User: The target is holo-[acyl-carrier-protein] synthase from Actinomycetota: MSSIIGIGIDVVAIDRFQESLDRTPGLLLRVFTPQEAQLKLSSLAARFAAKEALAKALNAKAAFNWQEAEVVSEESGKPSFKFTGEMALRLANHNVHLTLSHDAGIASAMVIVEAN

The starting binder is an antibody Fv: VH: QVQLVESGGGVVRPGRSLRLSCAASGFTFSKYDMNWVRQAPGKGLEWVAYIFLTGQLIYYRDSVKGRFTISRDDSKNTLYLQMNSLRTEDTAVYYCARLYYKYLVLEQPIRKFDVWGLGTTVTVSS VL: DIVMTQSPLSLSVTPGEPASISCRSSQSLVFLYGNNYLDWYLQKPGHSPQLLIYLASNRASGVPDRFSGSGSGTEYTLKISRVEAEDVGVYYCMQNFQGPYTFGQGTKLEIK

Co-folded model of the target and the binder:
């Protein structure tokens, strides 16, 4: 029987996120994988929200690795995480659920982490 | 044991070139953004150039853009500043500085010049 | 470019007395989570700069607790509660809110 070990939600104002990217050199390259970094602003904001929501669900602090938690789109259009490195090891026995939404200049994400 | 040591300074005439090096030791050089900061005699500190840890992102102060080139060689743990078309106003002590960058989830990125080199003097005079 | 303006540019202090240095930015340095992207550096005579304070109020490792930073938005203050002889040098504020990174003019602190 699986059990929920964490839930996270995050909301990102897309215009404010653009300001973050403009004002913080290297933020784009530190937070996003090369594949993610090519995406348009609204998609980047949603992925930023996703990674923050995951960190909330894990109650993570210094141990969270942004590059190792890539957000990908499945063929269905459903977003999911692709984990690598230490994040993959940490979450090897977990199911991680992700949903994204955006409307009215806001991107949001919700994450549920379950133990197997 | 973290250390930055600059070299390559000297006395040159206007219009000439110099190449500065900054040798890094005691830390994983490839994980850090690096900067050059200069200080004219009797004056304050002035940021000159920035290079991202992968080399993909480079910025210059306007007064040196097009004349100076920052680069890094991670296999040699060395930062460089190629200075072409030198002017008398480029006369300064040049420091390399390590930019500590830490992005903790739900916290603002921490950015600070936490390690500075000893400096190398560049004098541009007729 | 963000202009950083320090006041005073020179300060002479009796040992054991407090000192205060102001720094003003031409625009707000406040960003995500309310943090202020303002650092303070000390350059002792004959030495390279060393970090004292980051994010306006956090002391760097090894910095004595007599040093404190405060401020928000466009106005920041470095305070030394009891000046010691080893505190002589030039103090710089620096913004790392956005490139190009810029420093204040410096405040030279001397002992009376």
């Amino acid at each position: 029987m699986s059990s929920i070990i964490g839930i996270g939600i995050d909301v990102v104002a897309i215009d404010r996120f653009q300001e973050s990217l403009d004002r913080t050199p290297g933020l784009l390259l530190r937070v996003f994988t090369p594949q993610e970094a090519q995406l348009k602003l609204s998609s980047l904001a949603a992925r930023f929200a996703a990674k923050e929501a995951l960190a909330k669900a894990l109650n993570a602090k210094a141990a969270f690795n942004w590059q190792e938690a890539e957000v990908v789109s499945e063929e269905s259009g459903k977003p999911s995480f692709k984990f690598t490195g230490e994040m993959a090891l940490r979450l090897a026995n977990h199911n991680v659920h992700l949903t994204l939404s955006h409307d009215a200049g806001i991107a949001s994400a919700m994450v549920i982490v379950e133990a197997n | 044991q973290v250390q930055l040591v600059e070299s390559g300074g000297g006395v040159v005439r206007p219009g000439r070139s110099l190449r500065l090096s900054c040798a890094a030791s005691g830390f994983t050089f490839s994980k850090y953004d690096m900067n050059w900061v200069r200080q004219a005699p009797g004056k304050g500190l002035e940021w000159v150039a920035y290079i991202f840890l992968t080399g993909q992102l480079i910025y210059y102060r306007d007064s040196v853009k097009g004349r100076f080139t920052i680069s890094r060689d991670d296999s040699k743990n060395t930062l460089y500043l190629q200075m072409n078309s030198l002017r008398t106003e480029d006369t300064a002590v040049y420091y390399c500085a390590r930019l500590y960058y830490k992005y903790l989830v739900l916290e603002q990125p921490i950015r600070k010049f936490d390690v500075w080199g000893l400096g190398t003097t560049v004098t541009v005079s007729s | 470019d963000i202009v950083m303006t320090q006041s005073p540019l020179s300060l002479s202090v009796t040992p054991g007395e407090p000192a205060s240095i102001s720094c003003r930015s031409s625009q707000s340095l406040v960003f995500l989570y309310g943090n202020n992207y303002l650092d303070w550096y000390l350059q002792k005579p004959g030495h390279s700069p060393q970090l004292l304070i980051y994010l306006a109020s956090n002391r760097a490792s090894g910095v004595p607790d007599r040093f404190s930073g405060s401020g928000s938005g466009t106005e920041y203050t470095l305070k030394i509660s009891r000046v010691e002889a080893e505190d002589v040098g030039v103090y710089y504020c620096m913004q790392n809110f956005q490139g190009p990174y810029t420093f204040g003019q410096g405040t030279k602190l001397e002992i009376k």

Where do they meet?

Expert: The structures and binding effects here are all model predictions, and experiments might show otherwise. H: and L: mark the heavy and light chains, target residues have no prefix, and numbering runs sequentially along each chain.

CDR-H2 covers loop residues Pro25 and Gly26 and helical Leu29 and Arg30, while H:Asp33 forms a salt bridge with Arg30. CDR-H3 reaches a largely hydrophobic patch including Leu27, Ala55, Phe64 and Trp66. The light chain meets the helix bearing Glu19, Ser20 and Arg23. Each round is compared with the reference, the best design so far.

User: What happens with asparagine in place of H:Phe52?

Expert: This CDR-H2 ring lies against Gly26, Leu29 and Arg30. The change is predicted to destabilize the complex greatly and is dropped. No reliable binding arrangement emerges, probably because a small polar amide cannot replace the ring's broad nonpolar surface.

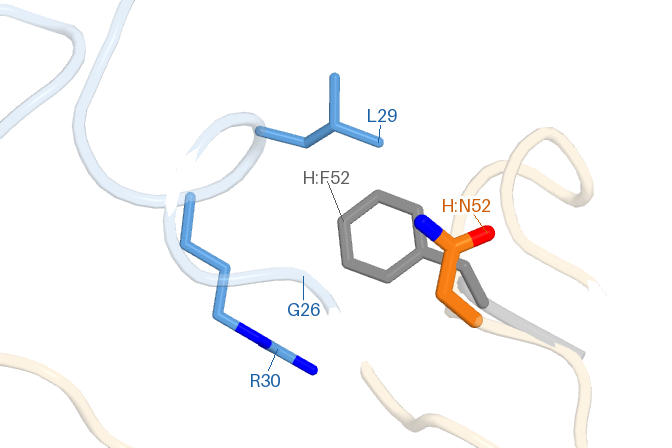
Asparagine (orange) in place of H:Phe52 (gray), overlaid on the reference pose beside target Gly26, Leu29 and Arg30 (blue). Dashes in these pictures mark polar contacts in a single prediction; only those that persist from model to model count as bonds in the text.

User: And proline in place of H:Val105?

Expert: The valine, in CDR-H3, touches Ala55, Phe64 and Trp66. The modelled interface improves, making this the reference. Proline keeps the same partners, and H:Glu107 gains contact with Lys61. Its restricted backbone may help hold the loop in a suitable shape.

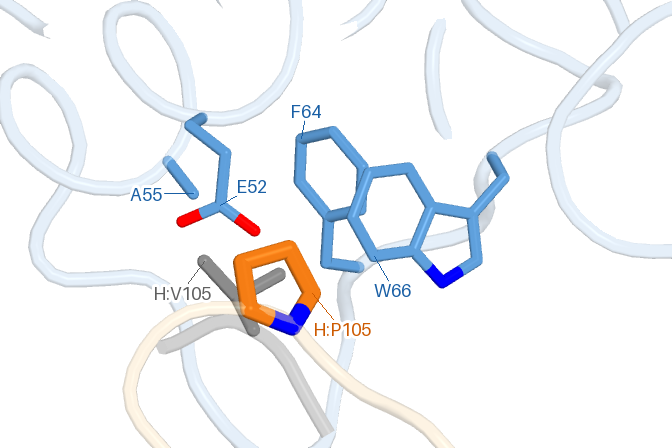
Proline in place of H:Val105, with Glu52, Ala55, Phe64 and Trp66.

User: What about glutamine in place of H:Arg111?

Expert: This CDR-H3 arginine only grazes Thr24. The modelled interface deteriorates, so arginine stays. Glutamine makes no lasting target contact, suggesting that arginine's reach or charge is useful here.

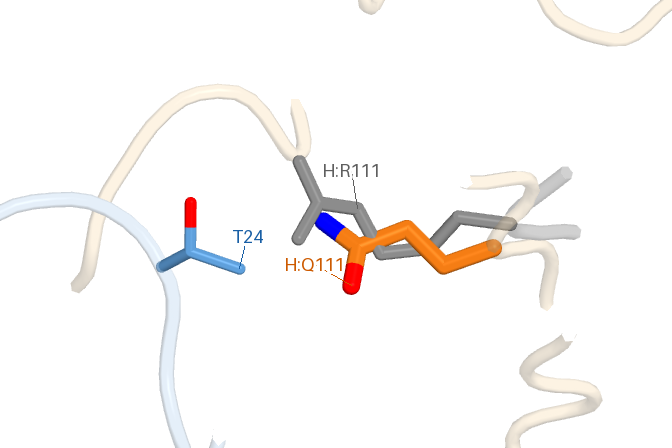
Glutamine in place of H:Arg111, with Thr24.

User: How does valine in place of L:Phe97 fare?

Expert: The phenylalanine, in CDR-L3, rests against Arg23. Valine is predicted to stabilize the complex and joins the reference. It only brushes Arg23, so the contacts do not explain the gain.

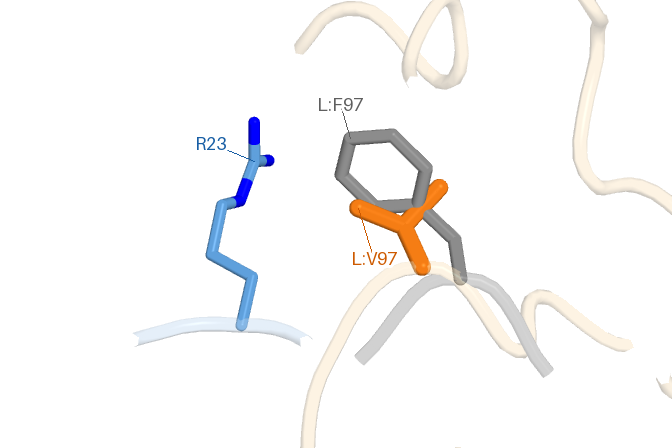
Valine in place of L:Phe97, with Arg23.

User: Next door, what does tyrosine in place of L:Gln98 do?

Expert: The glutamine lies against Arg23 and hydrogen-bonds to it. The modelled interface deteriorates sharply, and the reference stands. Tyrosine still touches Arg23, but without the hydrogen bond. L:Gln27 bonds to Arg23 instead and H:Leu106 meets Glu52, while CDR-H3 loses links to Thr24 and Ala62. The bulkier ring probably both removes a well-placed acceptor and shifts the binder.

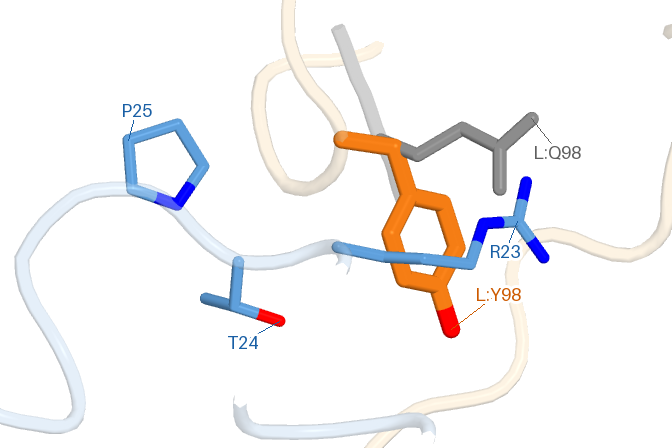
Tyrosine in place of L:Gln98, with Arg23, Thr24 and Pro25.

User: Suppose a round combines phenylalanine in place of both H:Tyr101 and H:Pro105, aspartate in place of L:Ser28, and tyrosine in place of L:Gln98?

Expert: In CDR-H3, H:Tyr101 touches Thr24 and Arg30, and H:Pro105 sits on Ala55, Phe64 and Trp66. L:Ser28 in CDR-L1 skims Arg23, to which L:Gln98 hydrogen-bonds. The set is predicted to destabilize the complex strongly, and none of it is kept.

H:Phe101 retains its partners, but H:Phe105 trades Phe64 and Trp66 for Lys56. L:Asp28 has no steady partner, and L:Tyr98 meets Asp22 and Arg23 without the hydrogen bond. CDR-H3 also loses bonds to Thr24 and Ala62. L:Tyr98 was damaging alone and could account for the result, though the large ring at H:105 may add to it.

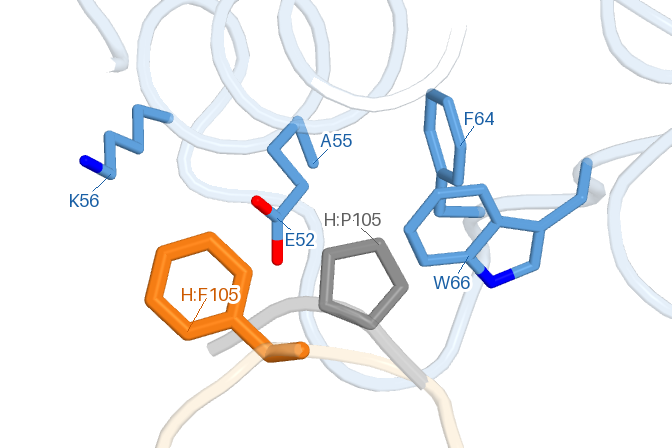
Phenylalanine in place of H:Pro105, with Ala55, Lys56, Phe64 and Trp66.

User: And phenylalanine in place of H:Tyr101 by itself?

Expert: The tyrosine contacts Thr24 and Arg30. The modelled interface is essentially unchanged, and the reference keeps tyrosine. Phenylalanine holds both contacts, so the hydroxyl appears dispensable. The hydrogen bond from H:Arg111 to Thr24 disappears at no evident cost.

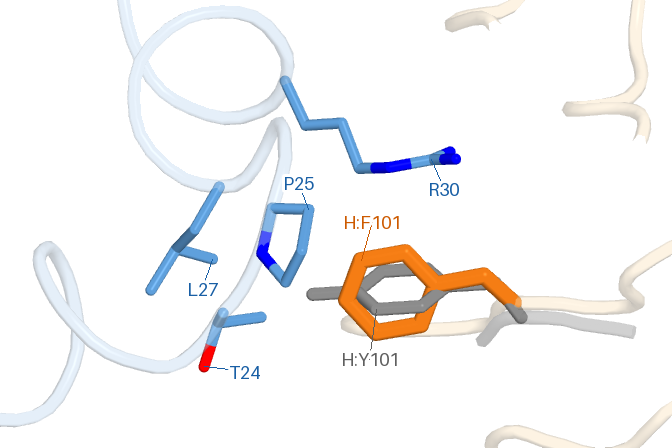
Phenylalanine in place of H:Tyr101, with Thr24, Pro25, Leu27 and Arg30.

User: What of aspartate in place of H:Phe52, arginine in place of H:Tyr101, glutamine in place of H:Leu106 and tryptophan in place of L:Gln27?

Expert: H:Phe52 covers Gly26, Leu29 and Arg30, and H:Tyr101 meets Thr24 and Arg30. H:Leu106 touches Ala55, Lys56 and Asn59, while L:Gln27 just reaches Arg23. The modelled interface deteriorates severely, so the set is discarded. The binder cannot be placed with confidence. Making hydrophobic contact residues polar or charged is a likely cause, especially at H:52, but the effects cannot be separated.

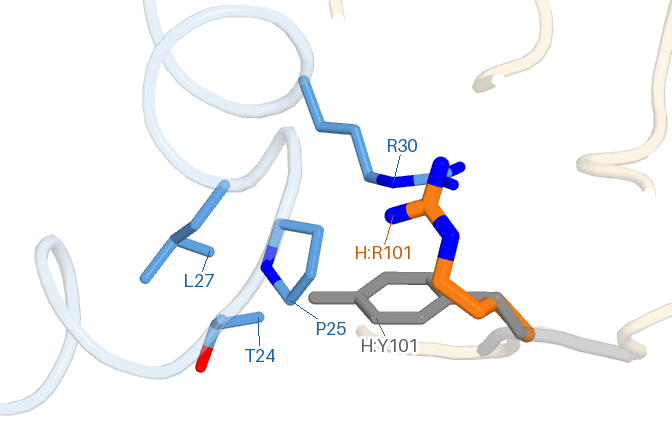
Arginine in place of H:Tyr101, overlaid on the reference pose beside Thr24, Pro25, Leu27 and Arg30.

User: On the light chain, how about glutamate in place of L:Tyr101?

Expert: This CDR-L3 tyrosine has only marginal contact with Pro25. Glutamate is predicted to destabilize the complex and is not retained. It finds no steady partner, and H:Arg111 loses its bond to Thr24. That loss was harmless earlier, so the contacts explain little; the ring may support neighboring loops.

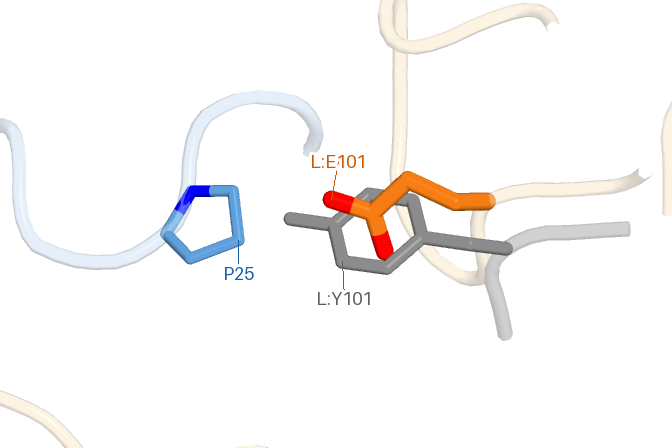
Glutamate in place of L:Tyr101, with Pro25.

User: What follows from aspartate in place of H:Tyr101, threonine in place of H:Glu107, leucine in place of L:Val30 and asparagine in place of L:Tyr33?

Expert: H:Tyr101 rests on Thr24 and Arg30, and H:Glu107 hydrogen-bonds to the Ala62 backbone. In CDR-L1, L:Val30 grazes Arg23 and L:Tyr33 hydrogen-bonds to Glu52. Together the changes are predicted to destabilize the complex greatly, leaving the reference as it is.

H:Asp101 gains a salt bridge and a backbone hydrogen bond with Arg30 but leaves Thr24. H:Thr107 merely brushes Lys61, both new light-chain residues lack steady contacts, and L:Phe31 shifts from Glu19 and Arg23 to Thr24. The new charge pair apparently cannot offset these scattered losses.

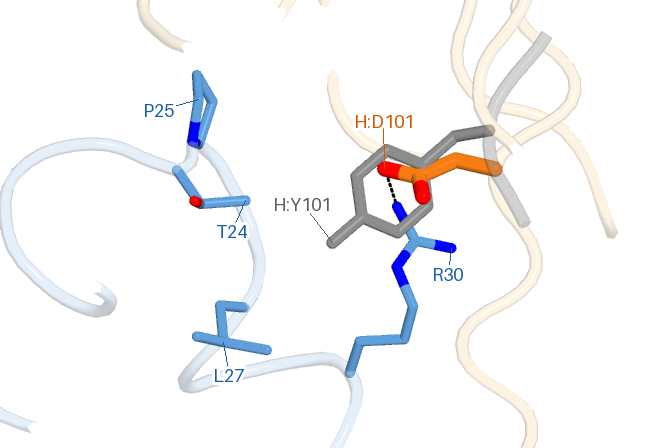
Aspartate in place of H:Tyr101, with Thr24, Pro25, Leu27 and Arg30.

User: How about tyrosine in place of H:Gln56, glutamate in place of H:Pro105 and glutamine in place of L:Phe31?

Expert: H:Gln56 in CDR-H2 touches Leu29, H:Pro105 covers Ala55, Phe64 and Trp66, and L:Phe31 lies along Glu19, Ser20 and Arg23. The modelled interface deteriorates steeply, and nothing carries forward.

H:Tyr56 loses Leu29, H:Glu105 only skims Lys61, and L:Gln31 keeps Ser20 while hydrogen-bonding to Thr24. The backbone bond from H:Tyr103 to Trp66 goes, and H:Glu107 pairs with Lys56 but approaches the like-charged Asp10. A charge at the hydrophobic patch plausibly displaces CDR-H3, though this round does not isolate it.

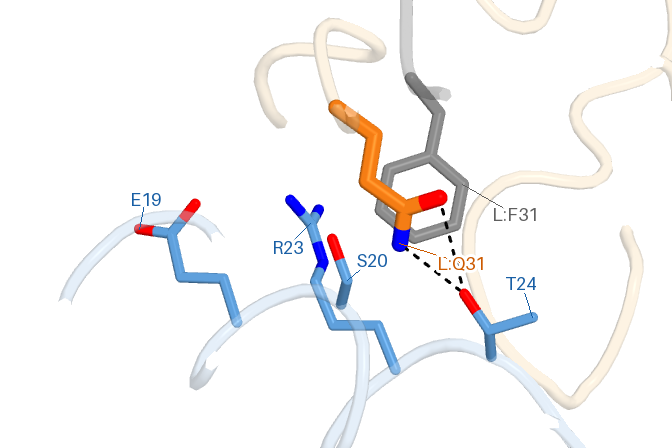
Glutamine in place of L:Phe31, with Glu19, Ser20, Arg23 and Thr24.

User: What happens with phenylalanine in place of H:Tyr101, glycine in place of H:Gln108, and leucine in place of both H:Tyr103 and L:Phe31?

Expert: H:Tyr101 meets Thr24 and Arg30, while H:Gln108 has no steady partner. H:Tyr103 touches Leu27, Val31 and Phe48 and makes a backbone hydrogen bond to Trp66. L:Phe31 spans Glu19, Ser20 and Arg23. This combination is predicted to stabilize the complex and becomes the reference.

H:Phe101 keeps its contacts, and H:Gly108 still has none. H:Leu103 lies against Leu27 and Trp66 with the backbone bond intact, and L:Leu31 retains Glu19 and Ser20. CDR-H3 leaves Ala62, but H:Pro105 reaches Lys61 and H:Leu106 gains a backbone hydrogen bond to Glu52. A smaller side chain and a flexible glycine may let the loop resettle, though no single change can take the credit.

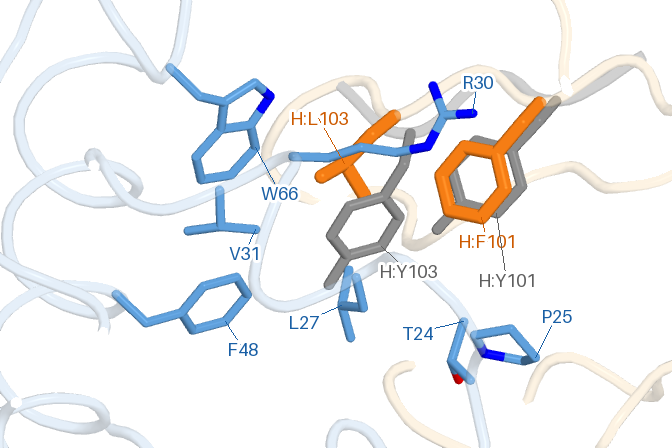
Leucine in place of H:Tyr103 and phenylalanine in place of H:Tyr101, with Thr24, Leu27, Arg30, Val31, Phe48 and Trp66.

User: And phenylalanine in place of H:Leu103, serine in place of H:Leu106 and asparagine in place of L:Tyr33?

Expert: H:Leu103 contacts Leu27 and Trp66, and H:Leu106 contacts Glu52, Lys56 and Lys61; they make backbone bonds to Trp66 and Glu52 respectively. L:Tyr33 also bonds to Glu52. The modelled interface deteriorates badly, so the reference holds.

All those hydrogen bonds vanish, as does the salt bridge from H:Glu107 to Lys61. H:Phe103 touches Leu27 and Phe48, H:Ser106 hardly reaches Glu52, and L:Asn33 grazes Arg16 and Glu19. Since H:103 accommodated a ring before, the losses around Glu52 seem the likelier cause.

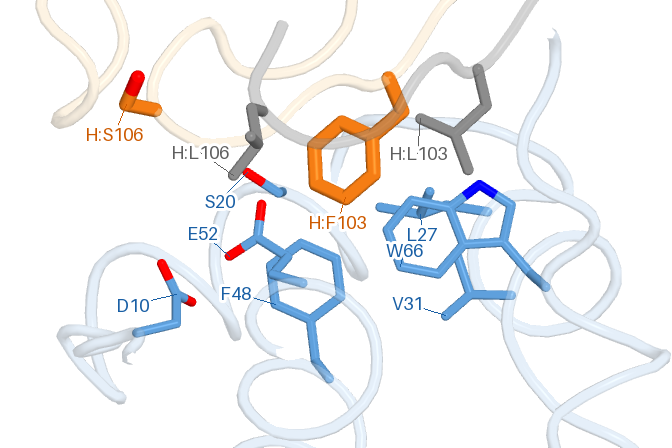
Phenylalanine in place of H:Leu103 and serine in place of H:Leu106, with Leu27, Phe48, Glu52 and Trp66.

User: What about phenylalanine in place of both L:Leu31 and L:Leu32, with leucine in place of L:Gly99?

Expert: In CDR-L1, L:Leu31 touches Glu19 and Ser20, and L:Leu32 touches Arg16, Ser20 and Phe48. L:Gly99 in CDR-L3 brushes Arg23. The modelled interface improves, giving a new reference.

The restored L:Phe31 spans Arg16, Glu19, Ser20 and Arg23, L:Phe32 keeps only Ser20, and L:Leu99 reaches Pro25. H:Pro109 also meets Thr24, although L:Ser28 loses a backbone bond to Arg23. Fuller nonpolar coverage of the helix and adjoining loop may explain the joint gain.

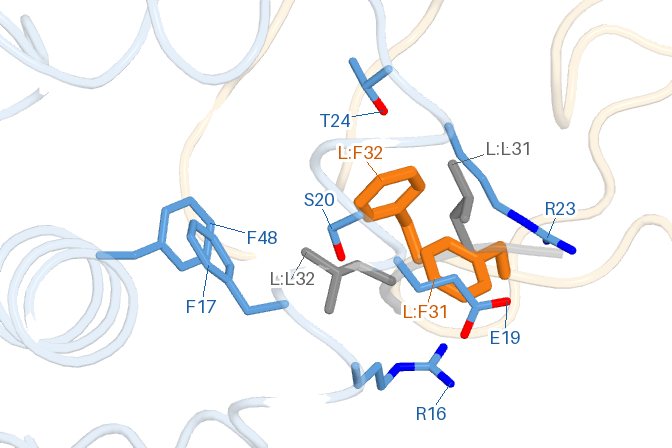
Phenylalanine in place of L:Leu31 and L:Leu32, with Arg16, Glu19, Ser20, Arg23 and Phe48.

User: Which design ranks highest overall?

Expert: The current reference does: VH: QVQLVESGGGVVRPGRSLRLSCAASGFTFSKYDMNWVRQAPGKGLEWVAYIFLTGQLIYYRDSVKGRFTISRDDSKNTLYLQMNSLRTEDTAVYYCARLYFKLLPLEGPIRKFDVWGLGTTVTVSS VL: DIVMTQSPLSLSVTPGEPASISCRSSQSLVFFYGNNYLDWYLQKPGHSPQLLIYLASNRASGVPDRFSGSGSGTEYTLKISRVEAEDVGVYYCMQNVQLPYTFGQGTKLEIK

It differs from the start by H:Phe101, H:Leu103, H:Pro105, H:Gly108, L:Phe32, L:Val97 and L:Leu99. Together these are predicted to stabilize the complex greatly, and the interface is modelled with confidence.

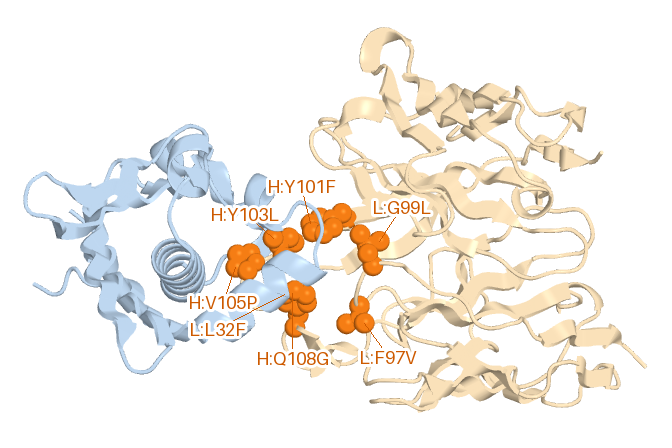
The whole final complex, with the target pale blue, the binder pale orange and side chains that differ from the start as orange spheres.

User: So what does this target want from a binder?

Expert: Around Arg30, the predictions favor aromatic rings at H:52 and H:101 beside the H:Asp33 salt bridge. Along CDR-H3 they favor compact nonpolar side chains: proline at H:105 against Ala55, Phe64 and Trp66, and leucines at H:103 and H:106 with backbone bonds to Trp66 and Glu52. Near Arg23 and Pro25, they favor glutamine at L:98, arginine at H:111, tyrosine at L:101 and valine over phenylalanine at L:97. Hydrophobic residues at L:31, L:32 and L:99, and L:Tyr33 bonding to Glu52, also look suitable, though like the CDR-H3 leucines they are judged only in combinations.

The predictions argue against polar or charged replacements at the hydrophobic contacts, even when a salt bridge results, and against tyrosine at L:98. They also caution against assuming that a residue with little target contact is free to change.